# Designing a minibinder for a Streptomyces tail assembly chaperone

Target, a tail assembly chaperone from Streptomyces: MATVVSTADYTQKIAEDIPARIGSVSMTARCPKDVVWNELAKRHEAGDTSGSESMLMYLSAAIFGTDNGEKIRAMLDDPDNREVTYTSLGGVIGYLVEKWGPEAQAHFEALQAGTGNRQARRLAAKKTTAKKTAAKQVPRKRAAASRR

Starting minibinder: QSKKEELRKELKKEKKRFLRAFEKLIIAFVELFKFRQRRRDGGEEDEEEEKRLMKKFKKYKKDFKKASRKLEKAELKYFQ

Modelled complex:
Amino acid sequence: MATVVSTADYTQKIAEDIPARIGSVSMTARCPKDVVWNELAKRHEAGDTSGSESMLMYLSAAIFGTDNGEKIRAMLDDPDNREVTYTSLGGVIGYLVEKWGPEAQAHFEALQAGTGNRQARRLAAKKTTAKKTAAKQVPRKRAAASRR
Amino acid sequence: QSKKEELRKELKKEKKRFLRAFEKLIIAFVELFKFRQRRRDGGEEDEEEEKRLMKKFKKYKKDFKKASRKLEKAELKYFQ
């Protein structure tokens, strides 16, 4: 059986996909990658305030996919679609951000707990050794230079 | 009518407030997310900074919920 090495085999989800419905359209909400969040931060830092609605639309496309983002825009612009409004769309996206926040937090805390515990134990061992050594030394201006 | 015009003005104002609150919430989330990602990758460890970022995110989440409710009320009044 042929085996192909794929980035898919090494991809970890930050948070679970969430089924959603925007108006009459069923969609899958996916937690955006860092590049999306980085782009939003860039736009914010650049003072692109003409993009306040643009930020909502950009994030909608990033969460639901470009095609669905276009459908969402069409529903917002449709005067006969009373369900899909800034409020209802913002409510859904706000819910997603709130839900993904704890899941992403739990994911990173689990990784940090493993890494942090190992790292904290290493640092604590280094600190104890350094304190013990420094406590026995006569004070010098450059005694700390020999740490490793 | 004059009342409908006043309701339209209120709705427009609350939409702007909602969008601003939404933007702040998203940026606070981004800051917290990126901070935690750097910790995962062996970067900075700063428990006080994480607490600050989390507090900011929670505050803006409350502000967003308030803005959403105000906008919803303004929409209900206008479309009644």
């Amino acid at each position: 059986m042929a085996t192909v090495v794929s980035t898919a085999d090494y991809t970890q989800k930050i948070a679970e996909d969430i089924p959603a419905r925007i108006g009459s359209v069923s969609m899958t909400a996916r937690c955006p990658k860092d590049v999306v969040w980085n782009e939003l931060a860039k736009r914010h830092e650049a003072g692109d305030t003409s993009g306040s609605e643009s930020m909502l639309m950009y994030l909608s496309a990033a969460i639901f996919g470009t095609d669905n983002g276009e459908k969402i825009r069409a529903m917002l612009d449709d005067p006969d679609n009373r369900e899909v409004t800034y409020t209802s769309l913002g409510g859904v996206i706000g819910y997603l951000v709130e839900k993904w926040g704890p899941e992403a937090q739990a994911h990173f805390e689990a990784l940090q707990a493993g890494t942090g515990n190992r790292q904290a134990r290493r640092l604590a061992a280094k600190k104890t050794t350094a304190k013990k050594t420094a406590a026995k030394q006569v004070p010098r201006k450059r005694a700390a230079a020999s740490r490793r | 009518q004059s009342k409908k015009e006043e309701l339209r003005k209120e709705l427009k104002k609350e939409k702007k407030r909602f969008l601003r609150a939404f933007e702040k919430l998203i940026i606070a989330f981004v800051e917290l997310f990126k901070f935690r990602q750097r910790r995962r990758d062996g970067g900075e460890e700063d428990e006080e900074e994480e607490k600050r970022l989390m507090k900011k995110f929670k505050k803006y989440k409350k502000d967003f919920k308030k803005a959403s409710r105000k906008l919803e009320k303004a929409e209900l009044k206008y479309f009644q």

All structures and effects on binding described here come from computer prediction, and none has been measured.

## The binder's first helix

Q: In step 1, does F22K+I27M+F33Y+R39L reduce binding to the target?

A: Yes, predicted binding falls far below that of the parent, the best design so far, and no reliable pose emerges. The parent's Phe22 sits among the target's Met55, Leu56, Leu59 and Ile93. Burying a charged lysine there is probably costly, though the other edits may contribute.

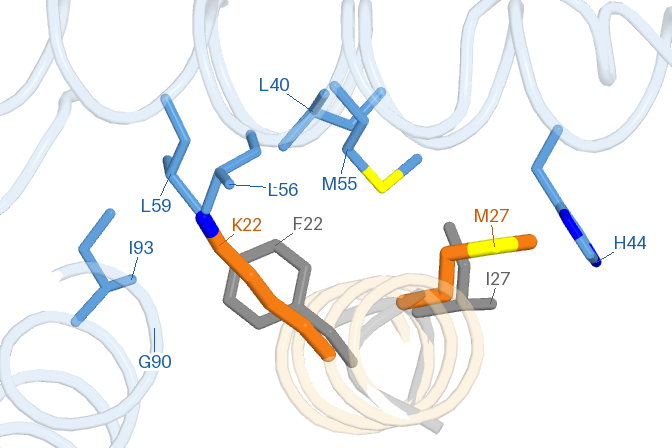
F22K and I27M laid onto the parent's pose near the target's Met55, Leu56 and His44, with old side chains gray, new ones orange and target residues blue. The close-ups each come from a single predicted structure, whose polar contacts are dashed; the text follows the consensus of the predictions, so the two can differ.

Q: For step 2, how would you rate F33T as a change to binding?

A: Neutral, most likely, so the parent stays. The binder's Phe33 rests against the target's Asp34 and Trp37, whereas the smaller threonine finds no lasting partner. The ring appears dispensable in this design.

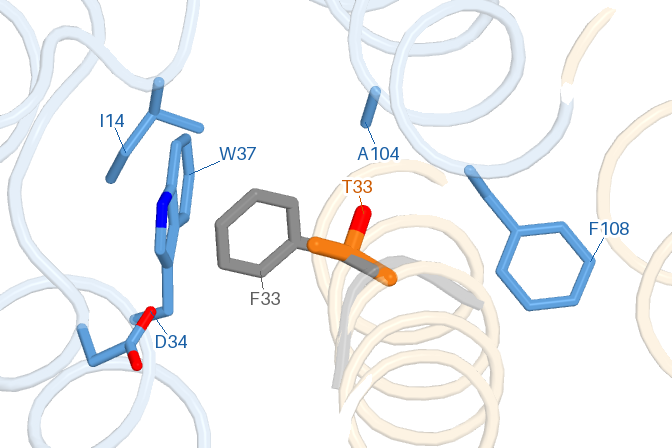
F33T with the target's Asp34 and Trp37.

Q: How does step 3, R40K, compare with the parent in affinity?

A: It is predicted to match the parent closely and is not kept. Lysine preserves the charge but gives up arginine's contact with the target's Phe108. The binder shifts, and its Arg36 loses a hydrogen bond to the target's Gln105. Neither interaction seems essential.

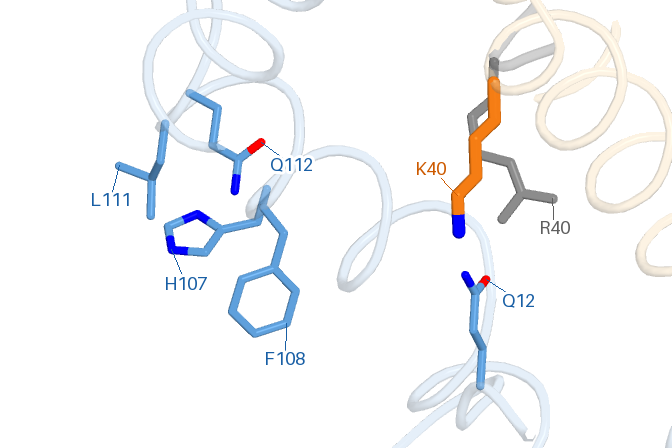
R40K with the target's His107, Phe108 and Leu111.

Q: In step 4, does L19R+V30K+R36H+E72H weaken binding?

A: Yes, the predicted loss is large, and the binder cannot be placed with confidence. In the parent, Leu19 lies against the target's Ser52 and Glu53, Val30 against its Trp37, and Arg36 against its Gln105, while Glu72 only grazes its Thr87. Replacing nonpolar contacts with charges is a plausible cause, but no edit is isolated.

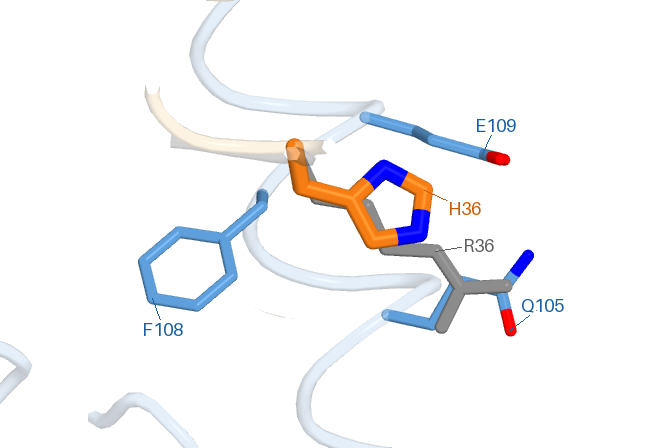
R36H with the target's Gln105, Phe108 and Glu109.

## Both helices, from the target's Thr87 to its His44

Q: For step 5, how would you rate F18W+I27M+S68N+L71F?

A: Beneficial, most likely, and this variant becomes the parent. The binder's Trp18 covers the target's Tyr86 and Gly90, as phenylalanine did, and Met27 reaches the target's Ala41 as well as His44. On the second helix, Asn68 hydrogen-bonds to the backbone of the target's Thr87, which serine only brushed, and Phe71 takes over leucine's contact with that threonine. Elsewhere, the binder's Lys15 gains a salt bridge to the target's Glu53. Larger side chains may fill the interface better, but the credit belongs to the set.

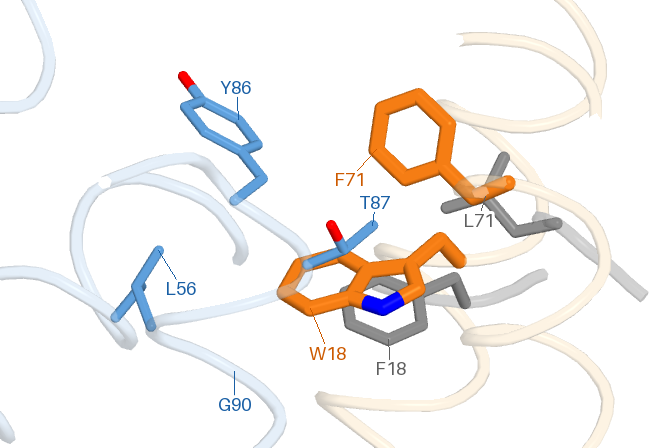
F18W and L71F with the target's Leu56, Tyr86, Thr87 and Gly90.

Q: How does step 6, E23Q+R39Q+F57M+E72R, compare with the parent in affinity?

A: It falls far short in the prediction. The binder's Gln23 keeps glutamate's hydrogen bond to the target's His44 but not the one to Ser52, and Met57 loses the contact phenylalanine made with the target's Val97. Binder positions 39 and 72 contribute little before or after. The pose moves, and a new salt bridge from the binder's Glu50 to the target's Arg122 evidently does not compensate.

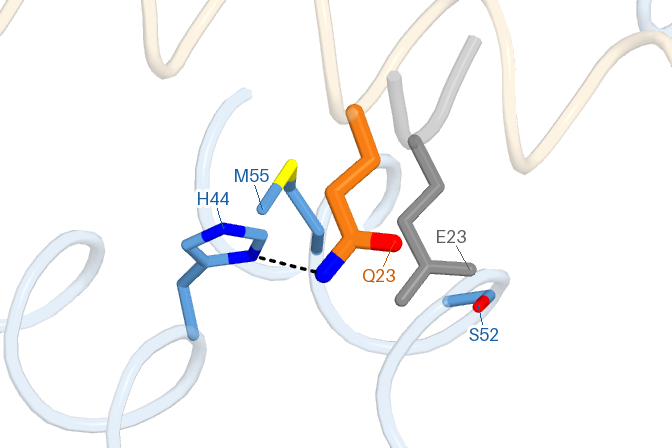
E23Q with the target's His44, Ser52 and Met55.

Q: In step 7, does M27N+D41Y+M54K+E75T reduce binding?

A: Yes, predicted binding drops, and the parent stays. The binder's Asn27 hydrogen-bonds to the target's His44 but no longer touches Ala41, and Glu23 loses its own bond to that histidine. The binder's Lys54 and Thr75 give up contacts with the target's Pro102 and Thr87 respectively, while position 41 remains unengaged. The losses probably outweigh the new polar contacts.

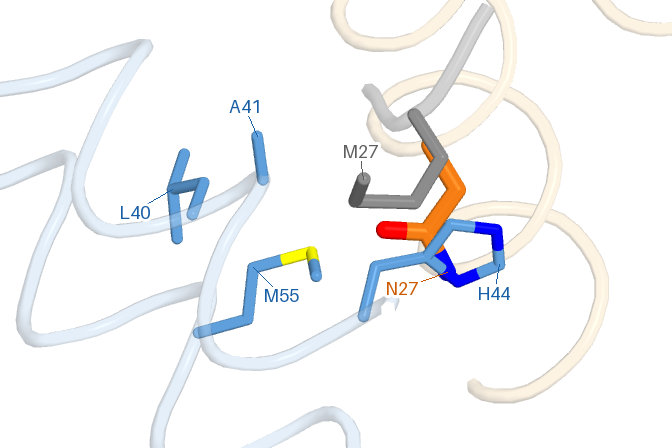
M27N with the target's Leu40, Ala41, His44 and Met55.

## Around the target's Trp37 and Pro102

Q: For step 8, how would you rate V30I+R36Q?

A: Beneficial, most likely, and both edits carry forward in the new parent. The binder's Ile30 keeps valine's contact with the target's Trp37 and extends to Leu40. Its Gln36 just skims the target's Ala104, whereas arginine lay on Pro102. The pose adjusts, bringing the binder's Phe57 against the target's Glu98. Fuller nonpolar packing could explain the gain, although neither edit is tested alone.

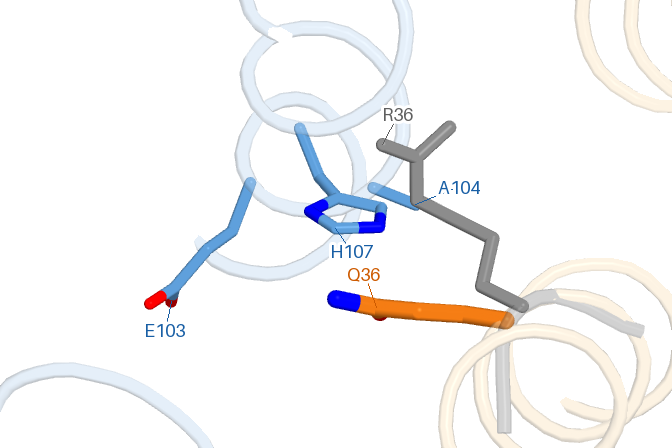
R36Q, with the old binder laid onto the new pose, near the target's Glu103, Ala104 and His107.

Q: How does step 9, E50N+K61A, compare with the parent in affinity?

A: The two are predicted to be about level, so the parent stays. The binder's Asn50 gains a hydrogen bond to the target's Gln105, while Ala61 still touches the target's Glu98 but cannot form lysine's salt bridge. These effects may cancel, or both may be small.

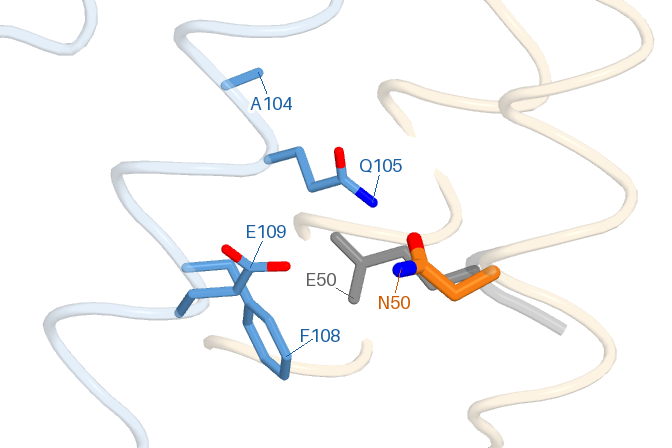
E50N with the target's Gln105, Phe108 and Glu109.

Q: In step 10, does F29S weaken binding?

A: Yes, predicted binding falls sharply. The binder's Phe29 fits among the target's Trp37, Val97, Trp100 and Gly101, whereas serine only brushes Val97 and Pro102. The pose shifts, and the binder's Phe22 leaves the target's Met55. A small polar side chain probably leaves this hydrophobic site unfilled.

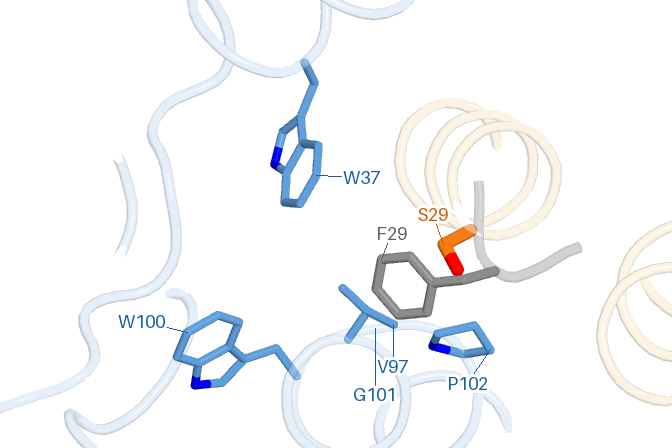
F29S with the target's Trp37, Val97, Trp100, Gly101 and Pro102.

Q: For step 11, how would you rate F29Y?

A: Harmful, most likely, though less so than serine. Tyrosine still meets the target's Trp37 and Val97, but trades Trp100 and Gly101 for Pro102 as the binder moves. The ring seems to preserve part of the fit, while the added hydroxyl may be awkward in these largely nonpolar surroundings.

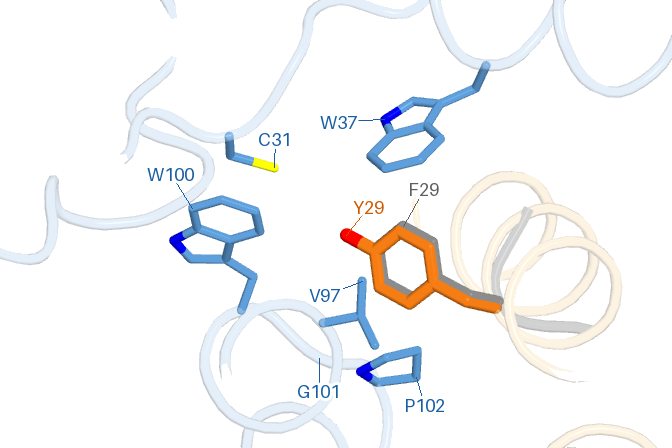
F29Y with the target's Cys31, Trp37, Val97, Trp100, Gly101 and Pro102.

## The target's Tyr86 and Val97 patches

Q: How does step 12, W18F+R38S, compare with the parent in affinity?

A: Its predicted affinity is far lower. The binder's Phe18 still lies on the target's Tyr86 and Gly90 and adds Thr87, but loses tryptophan's reach to Leu56. Binder position 38 has no stable target contact either way. The smaller ring is the likelier cause, though serine could also destabilize the helix.

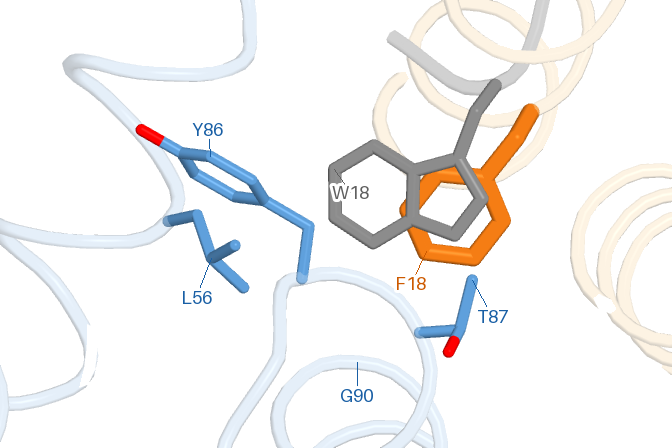
W18F with the target's Leu56, Tyr86, Thr87 and Gly90.

Q: In step 13, does L19V+F57L reduce binding?

A: Yes, it is predicted to reduce it. The binder's Val19 still touches the target's Ser52, but Leu57 only grazes the Val97 and Glu98 on which phenylalanine rested. The binder's Trp18 also loses the target's Gly90, and Glu23 separates from the target's His44. Both edits shrink a side chain, and either could loosen the fit.

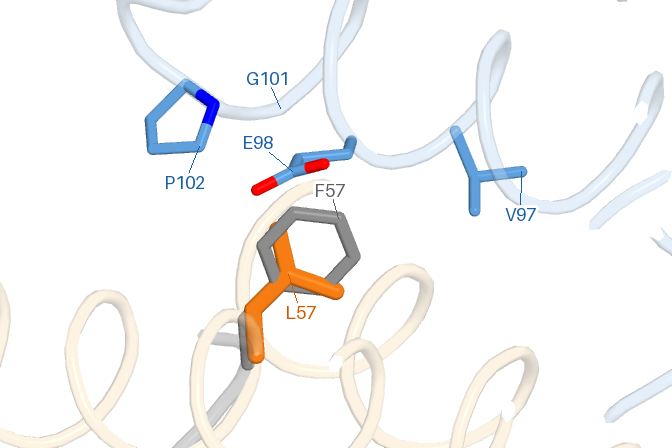
F57L, with the old binder laid onto the new pose, near the target's Val97, Glu98, Gly101 and Pro102.

Q: For step 14, how would you rate F71R?

A: Very harmful, most likely, and the prediction settles on no dependable pose. The parent's Phe71 lies against the target's Tyr86 and Thr87. Leucine also packed here in the starting design, which suggests that this spot suits a nonpolar side chain better than a flexible, charged one.

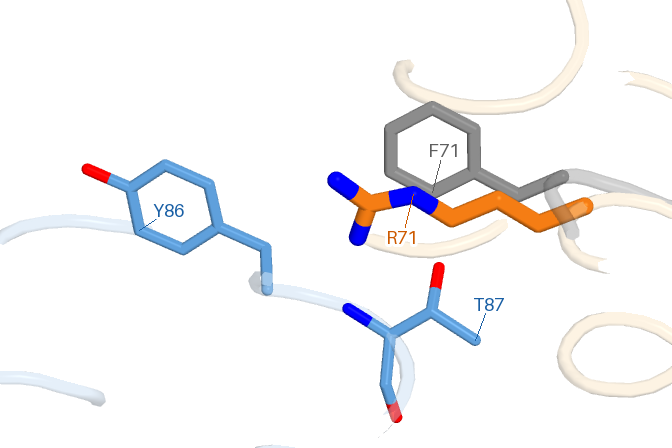
F71R with the target's Tyr86 and Thr87.

## Along the first helix

Q: How does step 15, I30F, compare with the parent in affinity?

A: It is predicted to fall well short. Phenylalanine keeps the target's Trp37 but swaps Leu40 for Asn38 and Ala41. The binder shifts, its Phe22 leaving the target's Met55 and its Phe57 leaving the target's Glu98. The ring is probably too bulky for a site that accommodates valine and isoleucine.

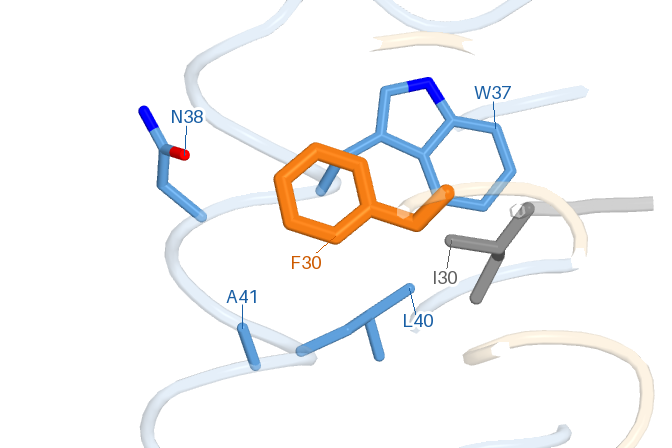
I30F with the target's Trp37, Asn38, Leu40 and Ala41.

Q: In step 16, does I26L weaken binding?

A: Yes, predicted binding is weaker. Leucine retains isoleucine's contact with the target's Leu59 and adds Leu40, but the pose changes and the binder's Phe22 loses the target's Met55 and Ile93. The two side chains are the same size, so the branching pattern seems to matter to how the neighbors fit.

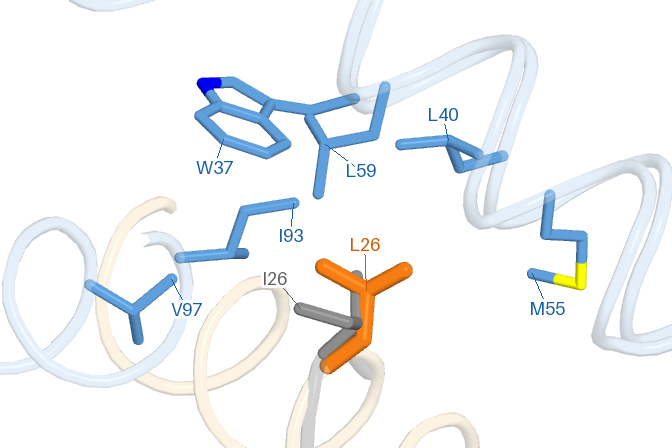
I26L with the target's Leu40, Met55, Leu59 and Ile93.

Q: For step 17, how would you rate F29Y+K34S?

A: Strongly harmful, most likely. The pose shifts, although the binder's Tyr29 this time keeps phenylalanine's partners, the target's Trp37, Val97, Trp100 and Gly101. Its Ser34 loses lysine's hydrogen bond to the target's Asn38. Since F29Y alone costs less on the same parent, K34S appears to add to the damage, perhaps through that missing bond.

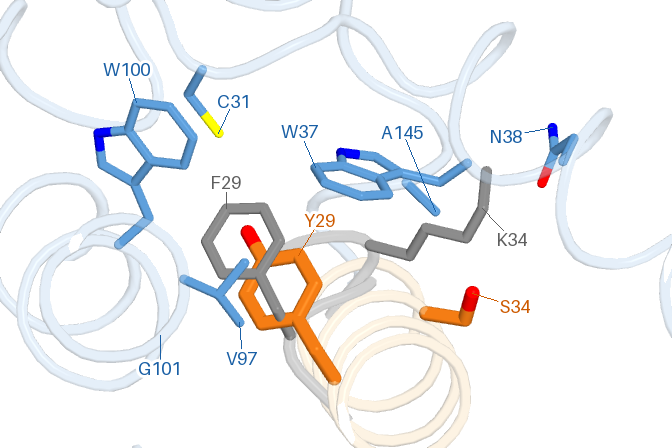
F29Y and K34S with the target's Trp37, Asn38, Val97 and Trp100.

Q: How does step 18, F29R+E72Y, compare with the parent in affinity?

A: It trails far behind in the prediction. In a shifted pose, the binder's Arg29 lies along the target's Trp37 and Val97 and hydrogen-bonds to the Trp100 backbone, but no longer packs against Trp100 or Gly101. Its Tyr72 rests on the target's Thr87, which glutamate scarcely reached. A charge in the hydrophobic site is the likely problem, consistent with the other polar replacements of Phe29, though it is not isolated here.

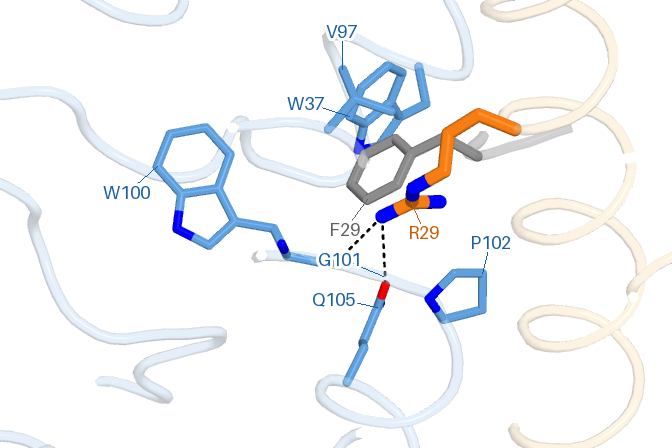
F29R with the target's Trp37, Val97, Trp100 and Gly101.

Q: In step 19, does L19F reduce binding?

A: No, predicted binding increases, and the edit is kept. Leucine touches only the target's Ser52, whereas phenylalanine spreads across Gly51, Ser52 and Glu53 and reaches Tyr86. As the pose adjusts, the binder's Glu23 and Glu72 gain hydrogen bonds to the target's Thr49 and Thr87 respectively, although Asn68 loses its bond to the Thr87 backbone. The broad ring probably covers this stretch of surface better.

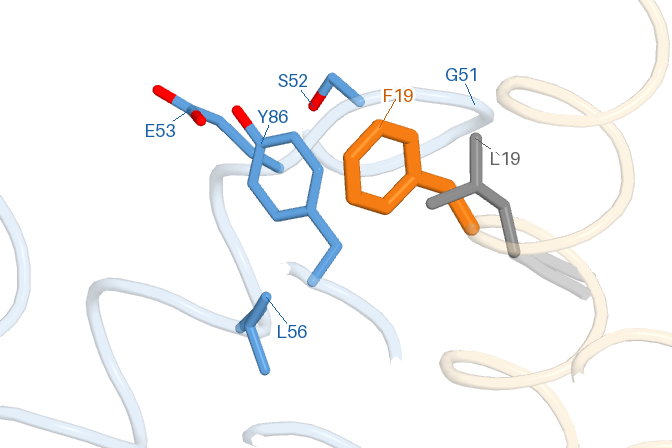
L19F with the target's Gly51, Ser52, Glu53, Leu56 and Tyr86.

## What this target wants from a binder

The best design carries F18W+L19F+I27M+V30I+R36Q+S68N+L71F. It is predicted to bind far better than the starting design, with a confidently modelled interface.

Final minibinder: QSKKEELRKELKKEKKRWFRAFEKLIMAFIELFKFQQRRRDGGEEDEEEEKRLMKKFKKYKKDFKKANRKFEKAELKYFQ

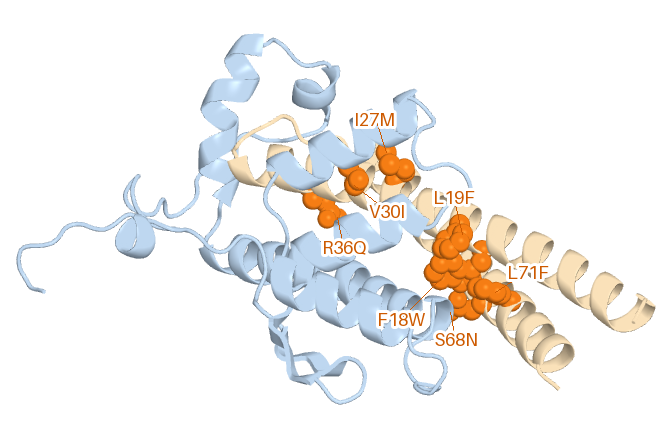
The final complex, with the target pale blue, the binder pale orange and side chains that differ from the start as orange spheres.

The predictions favor a largely hydrophobic face on the binder's first helix. Single edits give the clearest support to Phe29 against the target's Trp37, Val97 and Trp100, Phe19 over the target's Ser52 and Tyr86, and compact, branched isoleucines at binder positions 26 and 30. On the second helix, they favor nonpolar Phe71 beside the target's Tyr86 and Thr87.

Combined edits give less direct support to the binder's Trp18 over the target's Tyr86 and Gly90, Phe22 among the target's Met55, Leu56 and Ile93, Met27 by the target's Ala41, and Phe57 on the target's Val97. They also favor keeping hydrogen bonds from the binder's Glu23 to the target's His44 and from its Lys34 to the target's Asn38. Binder positions 33, 40, 50 and 61 tolerate the changes tried.

The predictions argue against charges at the binder's nonpolar contacts, polar groups at its position 29, a ring at position 30 and even a reshaped side chain of equal size at position 26. They favor added bulk only where it leaves the central packing intact.